# Designing a minibinder for a cupin domain-containing protein

The target, a cupin domain-containing protein from Bacteroidota: MQTKNSNISNFPIGEENTLYQQYFSGKSWLAPLTKNKDLNVPMNNVTFEPGCRNNWHSHTGGQILIAVGGVGYYQERGKEAQRLELGDVVEIAPNIEHWHGAAPDSWFSHIAIECNPQTNNNKWLDPVSDEEYAEAVGKK

The starting binder: QKKVNPADFEEVKRRFLEAVQKAKEALEAAKGEMTPERLEFAQQLLQKYANLGLRAAQDPEGLEELEKYLNILKQFIRYLREGRLFYIQ

A model of the two together, with the target as the first chain:
């Protein structure tokens, strides 16, 4: 039985994402939501502390994000950042360089749905610098 | 200066070295189910944390860092065995 520990969302926060900390600026948490691998649709809840975001990266098989709590941002390289709130859905096409994370004054939580999970890979790139982040979230 | 209990340091060092070996075994057992790109990523991730932990293990003052890398290796092993090391976030 999952224990709900916060007012961020109705989904579990999970354990701290220490294994992947090198790809995040700030702290994040990861909770698997699905267990039956035969369904071939891995789903995880990802939670970001205020100001936390992942590096620029891409997914060879794509990804779907569903915002489930707090306020976050999503940005594709070369485009303006998009503010995310409860209920927003982002469809991320294969190989699009992007980042996502929490607003500077809010926790943020989203479900990550893995597209094409048997072949999907992350390609981690540079951190989103404090300057890039501030520009992305401050213009909103 | 902070004091490090020598017995605690040696025990954590022992568990860290054991975790490195277990991580290598887990990776070898799983590699036939991986693409070359995934295998390379997993090997690099393991090598990074094994090296960082070995550096921390050179000096008892590194106990706190060594415990951190031990916990990271435990997470690596668990995620690998559960088939979720490559989950996107």
């Amino acid at each position: 039985m999952q224990t709900k520990n916060s007012n961020i969302s109705n989904f579990p926060i999970g354990e701290e994402n220490t294994l992947y900390q090198q790809y995040f600026s700030g702290k994040s948490w990861l909770a698997p939501l699905t267990k039956n691998k035969d369904l071939n649709v891995p789903m995880n809840n990802v939670t970001f502390e205020p100001g936390c975001r992942n590096n620029w990266h891409s997914h060879t098989g794509g990804q779907i994000l569903i915002a489930v709590g707090g306020v976050g941002y999503y940005q594709e390289r070369g485009k303006e950042a998009q503010r995310l709130e409860l209920g927003d859905v982002v469809e991320i096409a294969p190989n699009i360089e992007h980042w996502h994370g929490a607003a500077p004054d809010s926790w943020f939580s989203h479900i990550a749905i893995e597209c094409n999970p048997q072949t999907n890979n992350n390609k981690w790139l540079d951190p989103v610098s404090d300057e890039e982040y501030a520009e992305a979230v401050g213009k909103k | 200066q902070k004091k490090v209990n020598p017995a605690d340091f040696e025990e954590v060092k022992r568990r860290f070295l054991e975790a490195v070996q277990k991580a290598k075994e887990a990776l070898e057992a799983a590699k036939g189910e991986m693409t070359p790109e995934r295998l390379e990523f997993a090997q690099q991730l393991l090598q990074k944390y094994a090296n960082l932990g070995l550096r921390a293990a050179q000096d008892p003052e590194g106990l706190e860092e060594l415990e951190k890398y031990l916990n990271i290796l435990k997470q690596f092993i668990r995620y690998l065995r559960e088939g979720r090391l490559f989950y996107i976030q």

The binder's second and third helices meet a target loop running from Glu15 to Phe24. Its C-terminal tail lies across neighbouring strands, and its Arg38 reaches another target loop around Asn120. All structures and binding changes here come from computation, not measurement. Each variant is compared with the baseline, the best design so far.

## 1. R78V+E82F

Problem: Is R78V+E82F predicted to improve binding?

Solution: No, it makes predicted binding much worse, and no reliable bound structure emerges. In helix 3, Arg78 forms a salt bridge with target Glu15, and Glu82's backbone hydrogen-bonds to target Lys37. Hydrophobic replacements probably suit these charged neighbours poorly, though their effects cannot be separated.

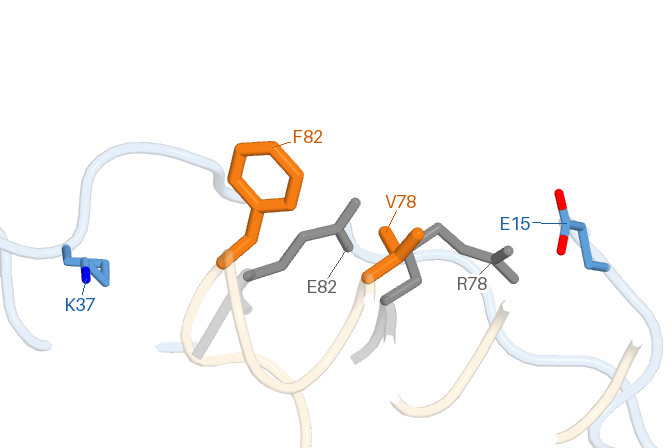
R78V+E82F near target Glu15 and Lys37, with old side chains gray, new ones orange and target residues blue. Only one of the repeated predictions is pictured each time, with dashes for its possible hydrogen bonds; some don't hold up in repeat predictions, and the text doesn't count them.

## 2. E25A+L85P

Problem: Does E25A+L85P bind more tightly than the baseline in the model?

Solution: No, modelled binding is weaker. Position 25, in helix 1, has no stable target contact either way. In the tail, Pro85 loses Leu85's backbone hydrogen bond to target Tyr20. Proline may constrain the tail awkwardly, but neither mutation is tested alone.

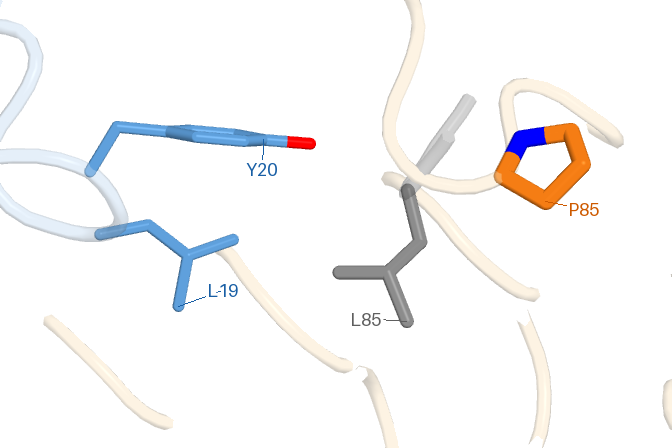
L85P beside target Leu19 and Tyr20.

## 3. L45V+Y49I

Problem: Would you keep L45V+Y49I or drop it?

Solution: Drop it; predicted binding suffers. Leu45 and Tyr49, in helix 2, both rest against target Leu19, and Tyr49 hydrogen-bonds to its backbone. The shorter replacements only graze it, suggesting that hydrophobicity without reach is insufficient.

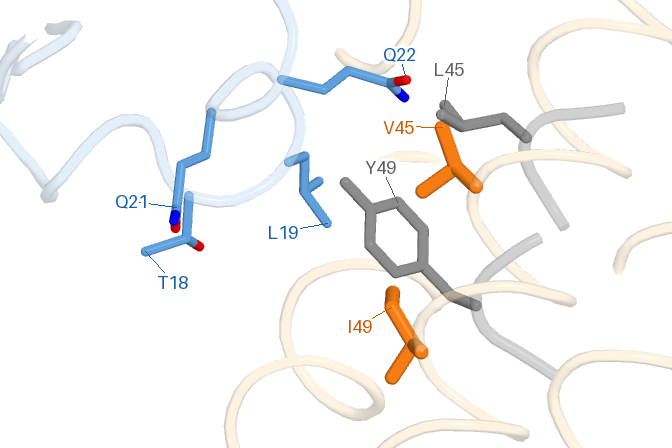
L45V+Y49I near target Leu19 and Gln22.

## 4. R38V

Problem: Would R38V hurt the binder's grip?

Solution: Yes, it is expected to weaken binding. From helix 2, Arg38 hydrogen-bonds to target Asn121 and the backbone of Pro117 and Asn120. Valine just brushes Asn121, so this loop seems to need a long, polar partner.

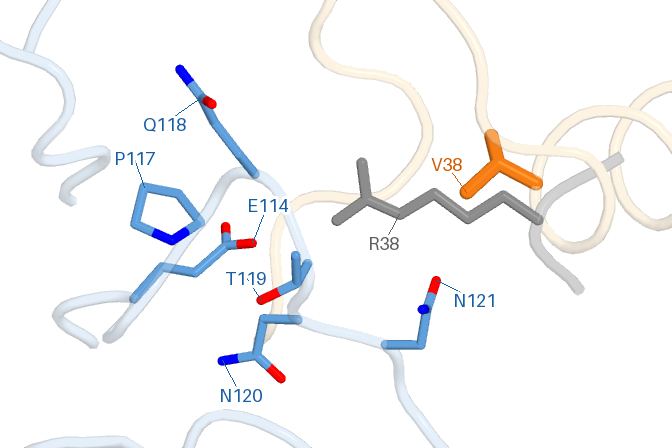
R38V facing target Pro117, Asn120 and Asn121.

## 5. F41Y+F86L

Problem: How does F41Y+F86L affect recognition of the target?

Solution: Predicted recognition suffers. Phe41, in helix 2, lies against target Tyr20 and Tyr23. Tyrosine gives up the Tyr20 packing but adds a hydrogen bond to Tyr23, while binder Leu45 loses its packing on target Leu19. Tail position 86 makes only glancing contact either way. This pair alone cannot show which mutation matters.

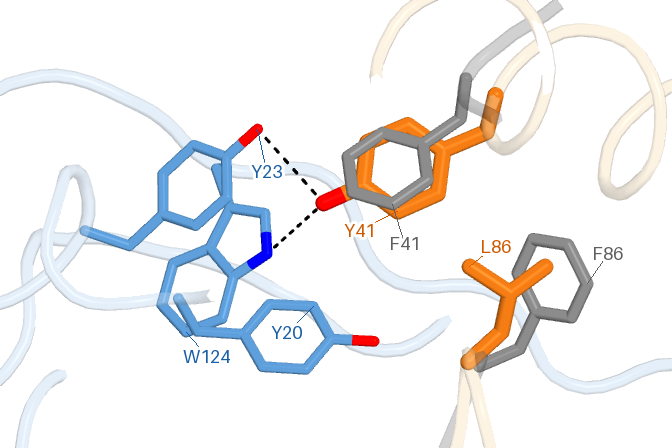
F41Y+F86L near target Tyr20, Tyr23 and Trp124.

## 6. Q75M+L85Y

Problem: Could Q75M+L85Y give the binder a tighter hold?

Solution: No, the computed hold stays similar, so the baseline stands. In helix 3, methionine gives up Gln75's hydrogen bonds to target Glu15, Thr18 and Leu19, but packs against Glu15 and Leu19. Tyr85 loses the backbone bond to target Tyr20. New contacts, including a salt bridge from binder Arg38 to target Glu114, may compensate.

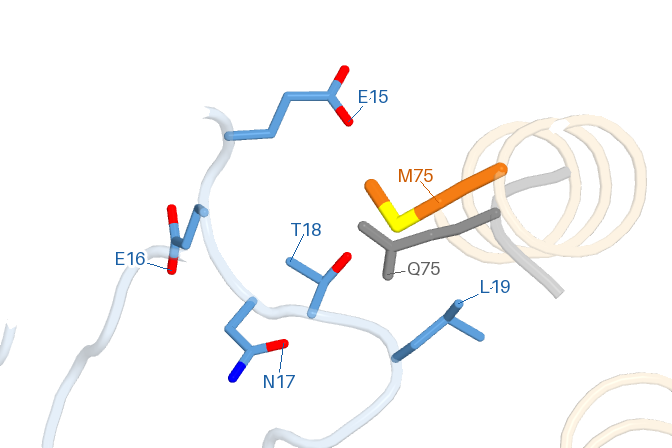
Q75M beside target Glu15, Thr18 and Leu19.

## 7. R38S+Y79D

Problem: Does R38S+Y79D improve binding?

Solution: No, predicted binding is worse. Ser38 still bonds to target Asn121 but misses Pro117 and Asn120. In helix 3, Asp79 loses Tyr79's hydrogen bond to target Glu15 and most of its contact with Leu19 and Tyr20. Lost reach and a negative charge near Glu15 could both contribute.

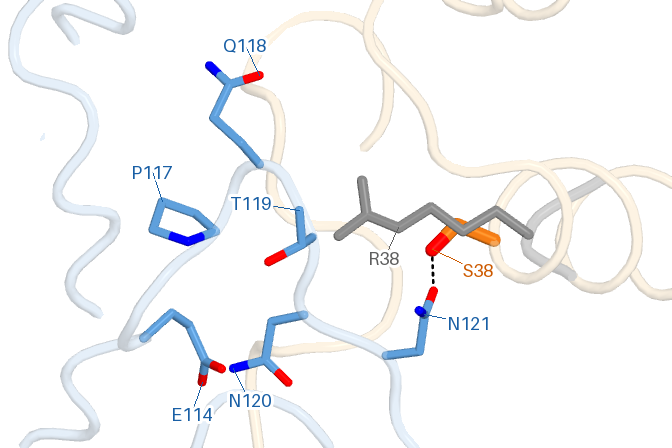
R38S facing target Pro117, Asn120 and Asn121.

## 8. K48H+Q75R

Problem: Is K48H+Q75R predicted to bind more tightly than the baseline?

Solution: Yes, predicted binding is tighter, and this variant becomes the baseline. Arg75 forms a salt bridge with target Glu15 and hydrogen-bonds to Thr18 and the Glu16 backbone. In helix 2, His48 keeps Lys48's packing against target Gln22 without its hydrogen bond. Charge pairing is a plausible benefit, but the credit belongs to both mutations together.

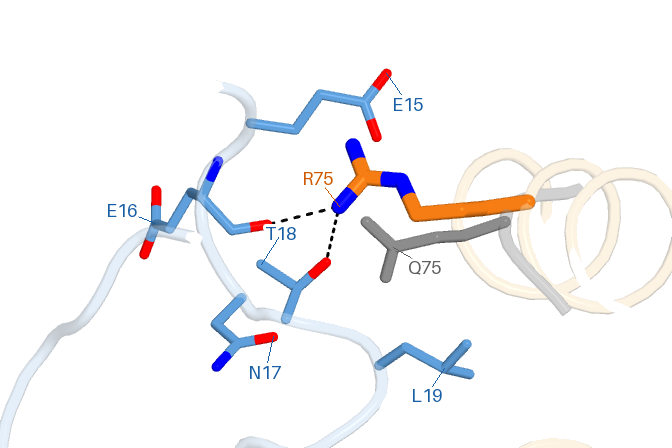
Q75R beside target Glu15, Glu16 and Thr18.

## 9. R75N+I88L

Problem: Would you keep R75N+I88L or drop it?

Solution: Predicted binding doesn't shift, so the baseline stays. Asn75 loses arginine's salt bridge and hydrogen bonds. In the tail, Leu88 retains isoleucine's packing against target His59, Gln63, Glu114 and Asn122, and adds a backbone bond to Asn44. The changes may cancel, or Arg75 may matter less than its contacts suggest.

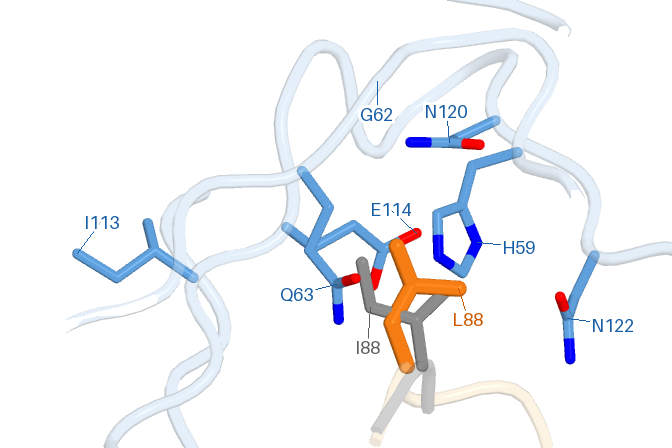
I88L among target His59, Gln63, Glu114 and Asn122.

## 10. Q89N

Problem: Would Q89N hurt the binder's grip?

Solution: Yes, modelled binding weakens. The terminal Gln89 hydrogen-bonds to target Asn17, packs against Phe24 and Leu30, and bonds through its backbone to Gln63 and His100. Asparagine retains only the Phe24 contact, perhaps because it is one carbon shorter.

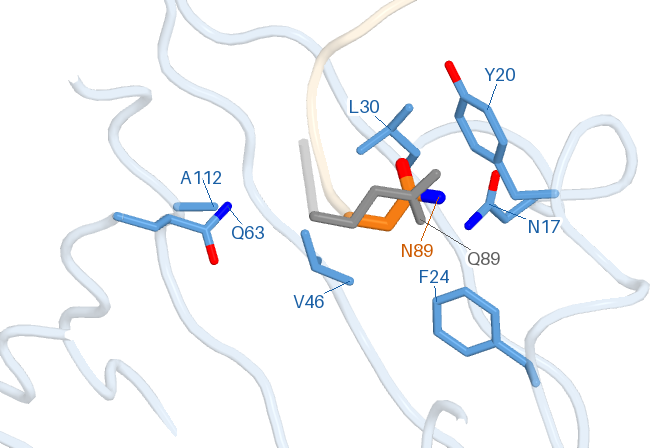
Q89N near target Asn17, Phe24, Leu30 and Gln63.

## 11. H48F+L85E

Problem: What does H48F+L85E do to recognition?

Solution: Predicted recognition suffers badly. Phe48 lies against target Gln22 as histidine does, but Glu85 loses the backbone bond to target Tyr20, and binder Tyr79 loses contacts with target Glu15 and Tyr20. A charge near this greasy patch may be disruptive, though H48F could share the blame.

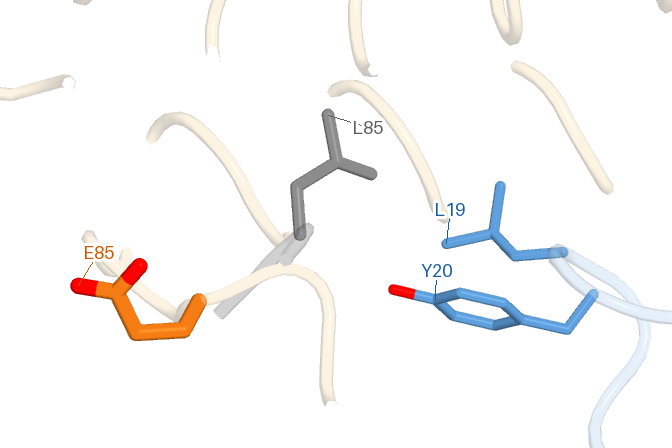
L85E beside target Leu19 and Tyr20.

## 12. F41Y

Problem: Could F41Y give a tighter hold?

Solution: No, the computed hold stays similar, and Phe41 remains. The ring keeps target Tyr23 and trades Tyr20 for Trp124, so either aromatic seems acceptable. This points to F86L or the combination in variant 5, although that baseline differs.

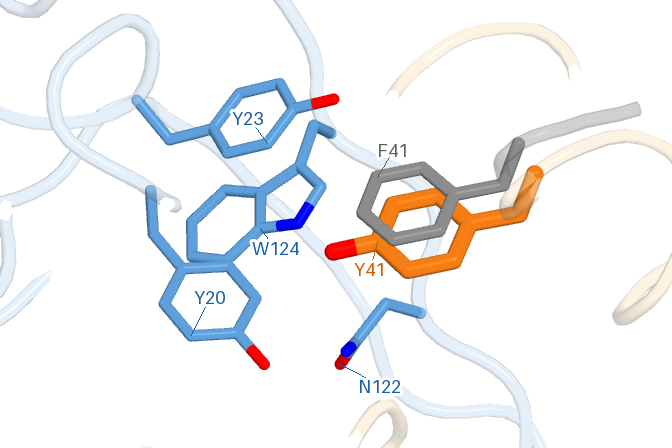
F41Y among target Tyr20, Tyr23 and Trp124.

## 13. L45A+I72A

Problem: Does L45A+I72A improve binding?

Solution: No, predicted binding is far worse. Leu45 and Ile72 press on target Leu19 from helices 2 and 3, with Ile72 also covering Thr18. The alanines scarcely reach either, probably leaving the hydrophobic cradle underfilled.

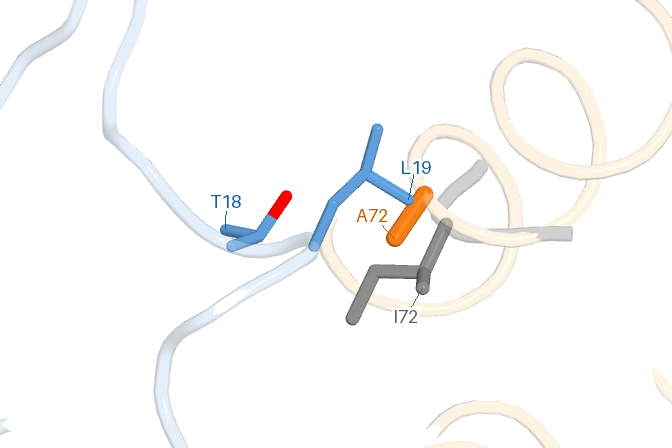
I72A beside target Thr18 and Leu19.

## 14. L45K

Problem: Does L45K bind more tightly than the baseline in the model?

Solution: No, modelled binding is much weaker. Lysine swaps leucine's packing on target Leu19 for a hydrogen bond to its backbone. Binder Tyr49 loses its own bond there, and Ile72 loses its Leu19 packing. A charge apparently unsettles this hydrophobic cluster.

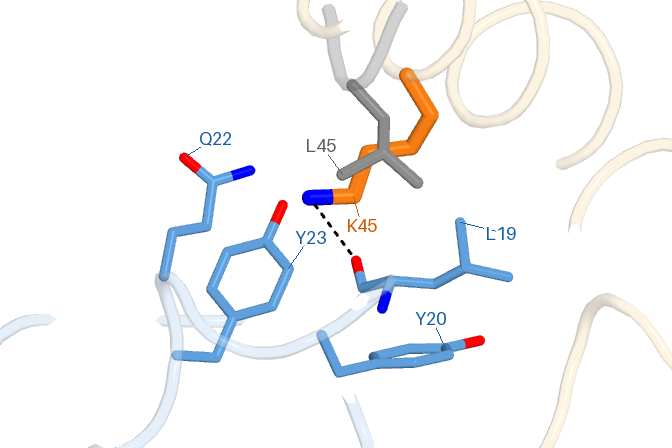
L45K near target Leu19, Tyr20 and Gln22.

## 15. I88P

Problem: Would you keep I88P or drop it?

Solution: Keep it as the new baseline; predicted binding improves greatly. Proline retains isoleucine's contacts with target Gln63 and Glu114, and exchanges His59 and Asn122 for Pro42, Met43, Ala112 and Ile113. Its backbone also bonds to target Asn44. Leu88 makes that bond too, so proline's compact fit and rigidity are likelier explanations. The gain comes despite binder Leu45 and Ile72 losing their packing on target Leu19.

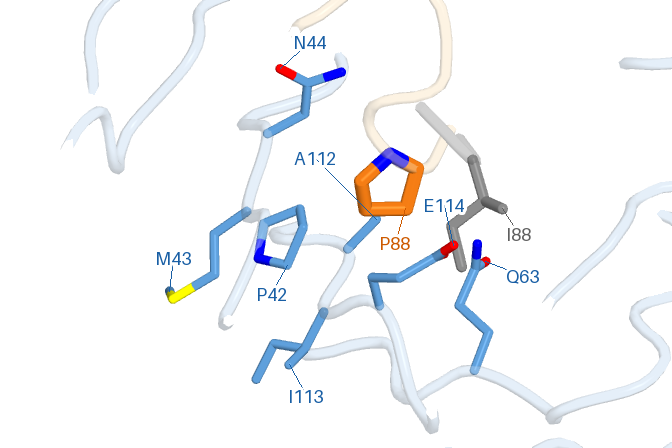
I88P among target Pro42, Met43, Asn44, Gln63 and Ala112 to Glu114.

## 16. Q89N

Problem: With Pro88 in place, would Q89N hurt the binder's grip?

Solution: Yes, it is again expected to weaken binding. This time asparagine preserves glutamine's hydrogen bond to target Asn17 and its packing against Tyr20, Phe24 and Leu30. Binder Glu82 loses its bond to target Lys37, but the contacts offer no clear explanation.

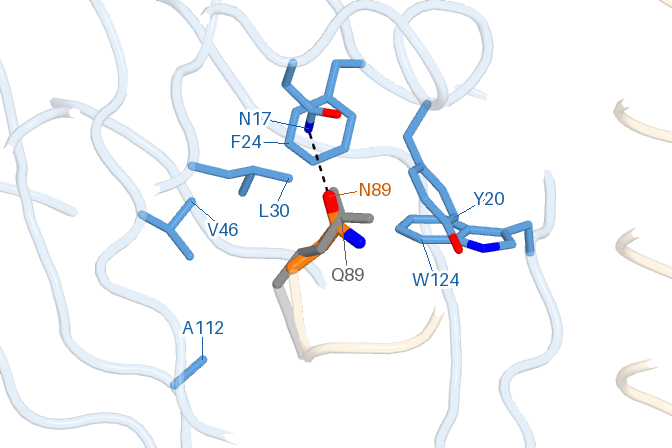
Q89N near target Asn17, Tyr20, Phe24 and Leu30.

## 17. F76Y+Q89N

Problem: How does F76Y+Q89N affect recognition?

Solution: Predicted recognition suffers. In helix 3, Tyr76 rests on target Leu19 as phenylalanine does, while Asn89 keeps its packing but loses the hydrogen bond to target Asn17. Q89N alone could account for the decline, leaving F76Y's effect unclear.

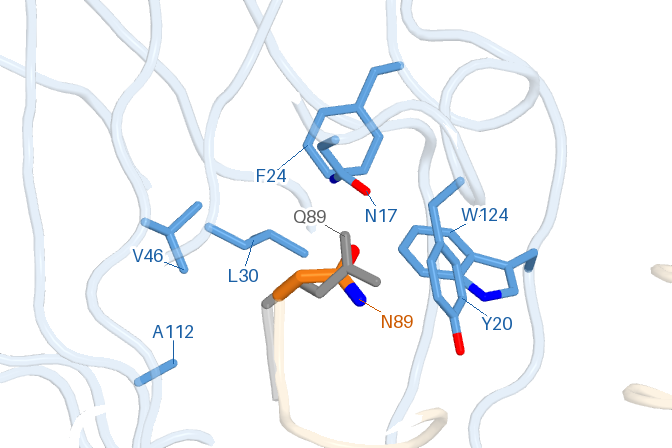
Q89N beside target Asn17, Tyr20, Phe24 and Leu30.

## 18. I72A+Y87F

Problem: Could I72A+Y87F give a tighter hold?

Solution: No, the computed hold is far looser. Ala72 loses isoleucine's packing against target Thr18 and only skims Leu19. In the tail, Phe87 keeps tyrosine's contacts with target Pro32, Pro42, Met43 and Asn44, but loses both packing and a hydrogen bond with Thr34.

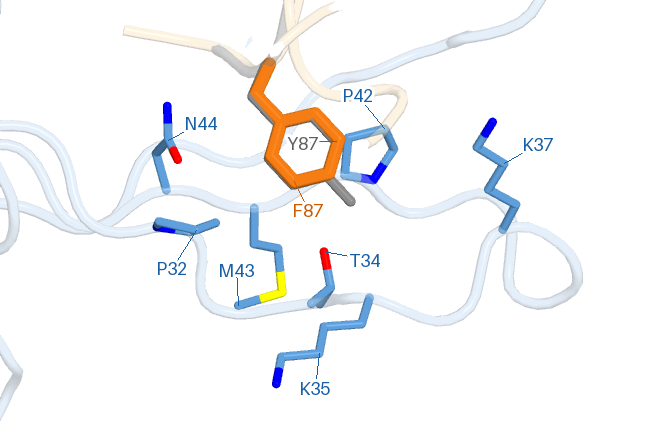
Y87F among target Pro32, Thr34 and Pro42 to Asn44.

## 19. Y87F

Problem: Does Y87F alone improve binding?

Solution: No, it is predicted to be roughly neutral, so Tyr87 stays. The same contacts with target Thr34 disappear while the other ring contacts persist, suggesting the hydroxyl is dispensable. That implicates I72A in variant 18, perhaps through loss of support within the binder as well as at the interface.

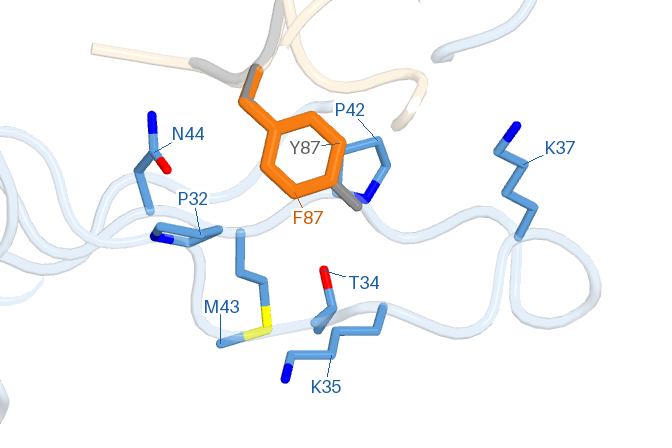
Y87F near target Pro32, Thr34 and Pro42 to Asn44.

## The resulting design

The best design carries K48H+Q75R+I88P. It is predicted to bind far better than the starting binder, with a confidently modelled interface.

Its sequence: QKKVNPADFEEVKRRFLEAVQKAKEALEAAKGEMTPERLEFAQQLLQHYANLGLRAAQDPEGLEELEKYLNILKRFIRYLREGRLFYPQ

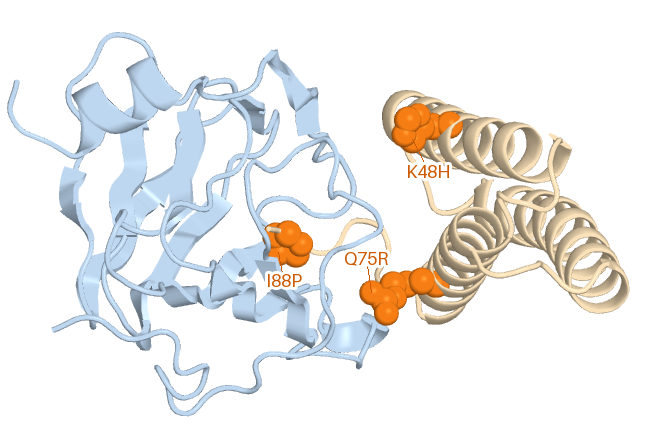
The whole final complex, with the target pale blue, the binder pale orange and side chains that differ from the start as orange spheres.

## What does this target want from a binder?

Around target Thr18 and Leu19, the predictions favor bulky, largely hydrophobic side chains: binder Leu45, Tyr49, Ile72, Phe76 and Tyr79. Leu45 loses direct packing in the final model, so its support there is inferred from earlier baselines. Binder position 41 accepts phenylalanine or tyrosine against target Tyr23.

At the polar edges, they favor Arg38 reaching toward target Glu114 and Asn120, and Arg75 and Arg78 facing target Glu15. Arg38 has the most direct support, since positions 75 and 78 change only in pairs. The gain from Arg75 is shared with His48.

In the tail, they favor an aromatic ring at 87, glutamine over asparagine at 89, and above all proline at 88 against the target's strands.

They argue against shortening Arg38 or Ile72 and against lysine at 45. Paired mutations also caution against shrinking Leu45 and Tyr49, making 78 and 82 hydrophobic, and placing aspartate at 79 or proline or glutamate at 85.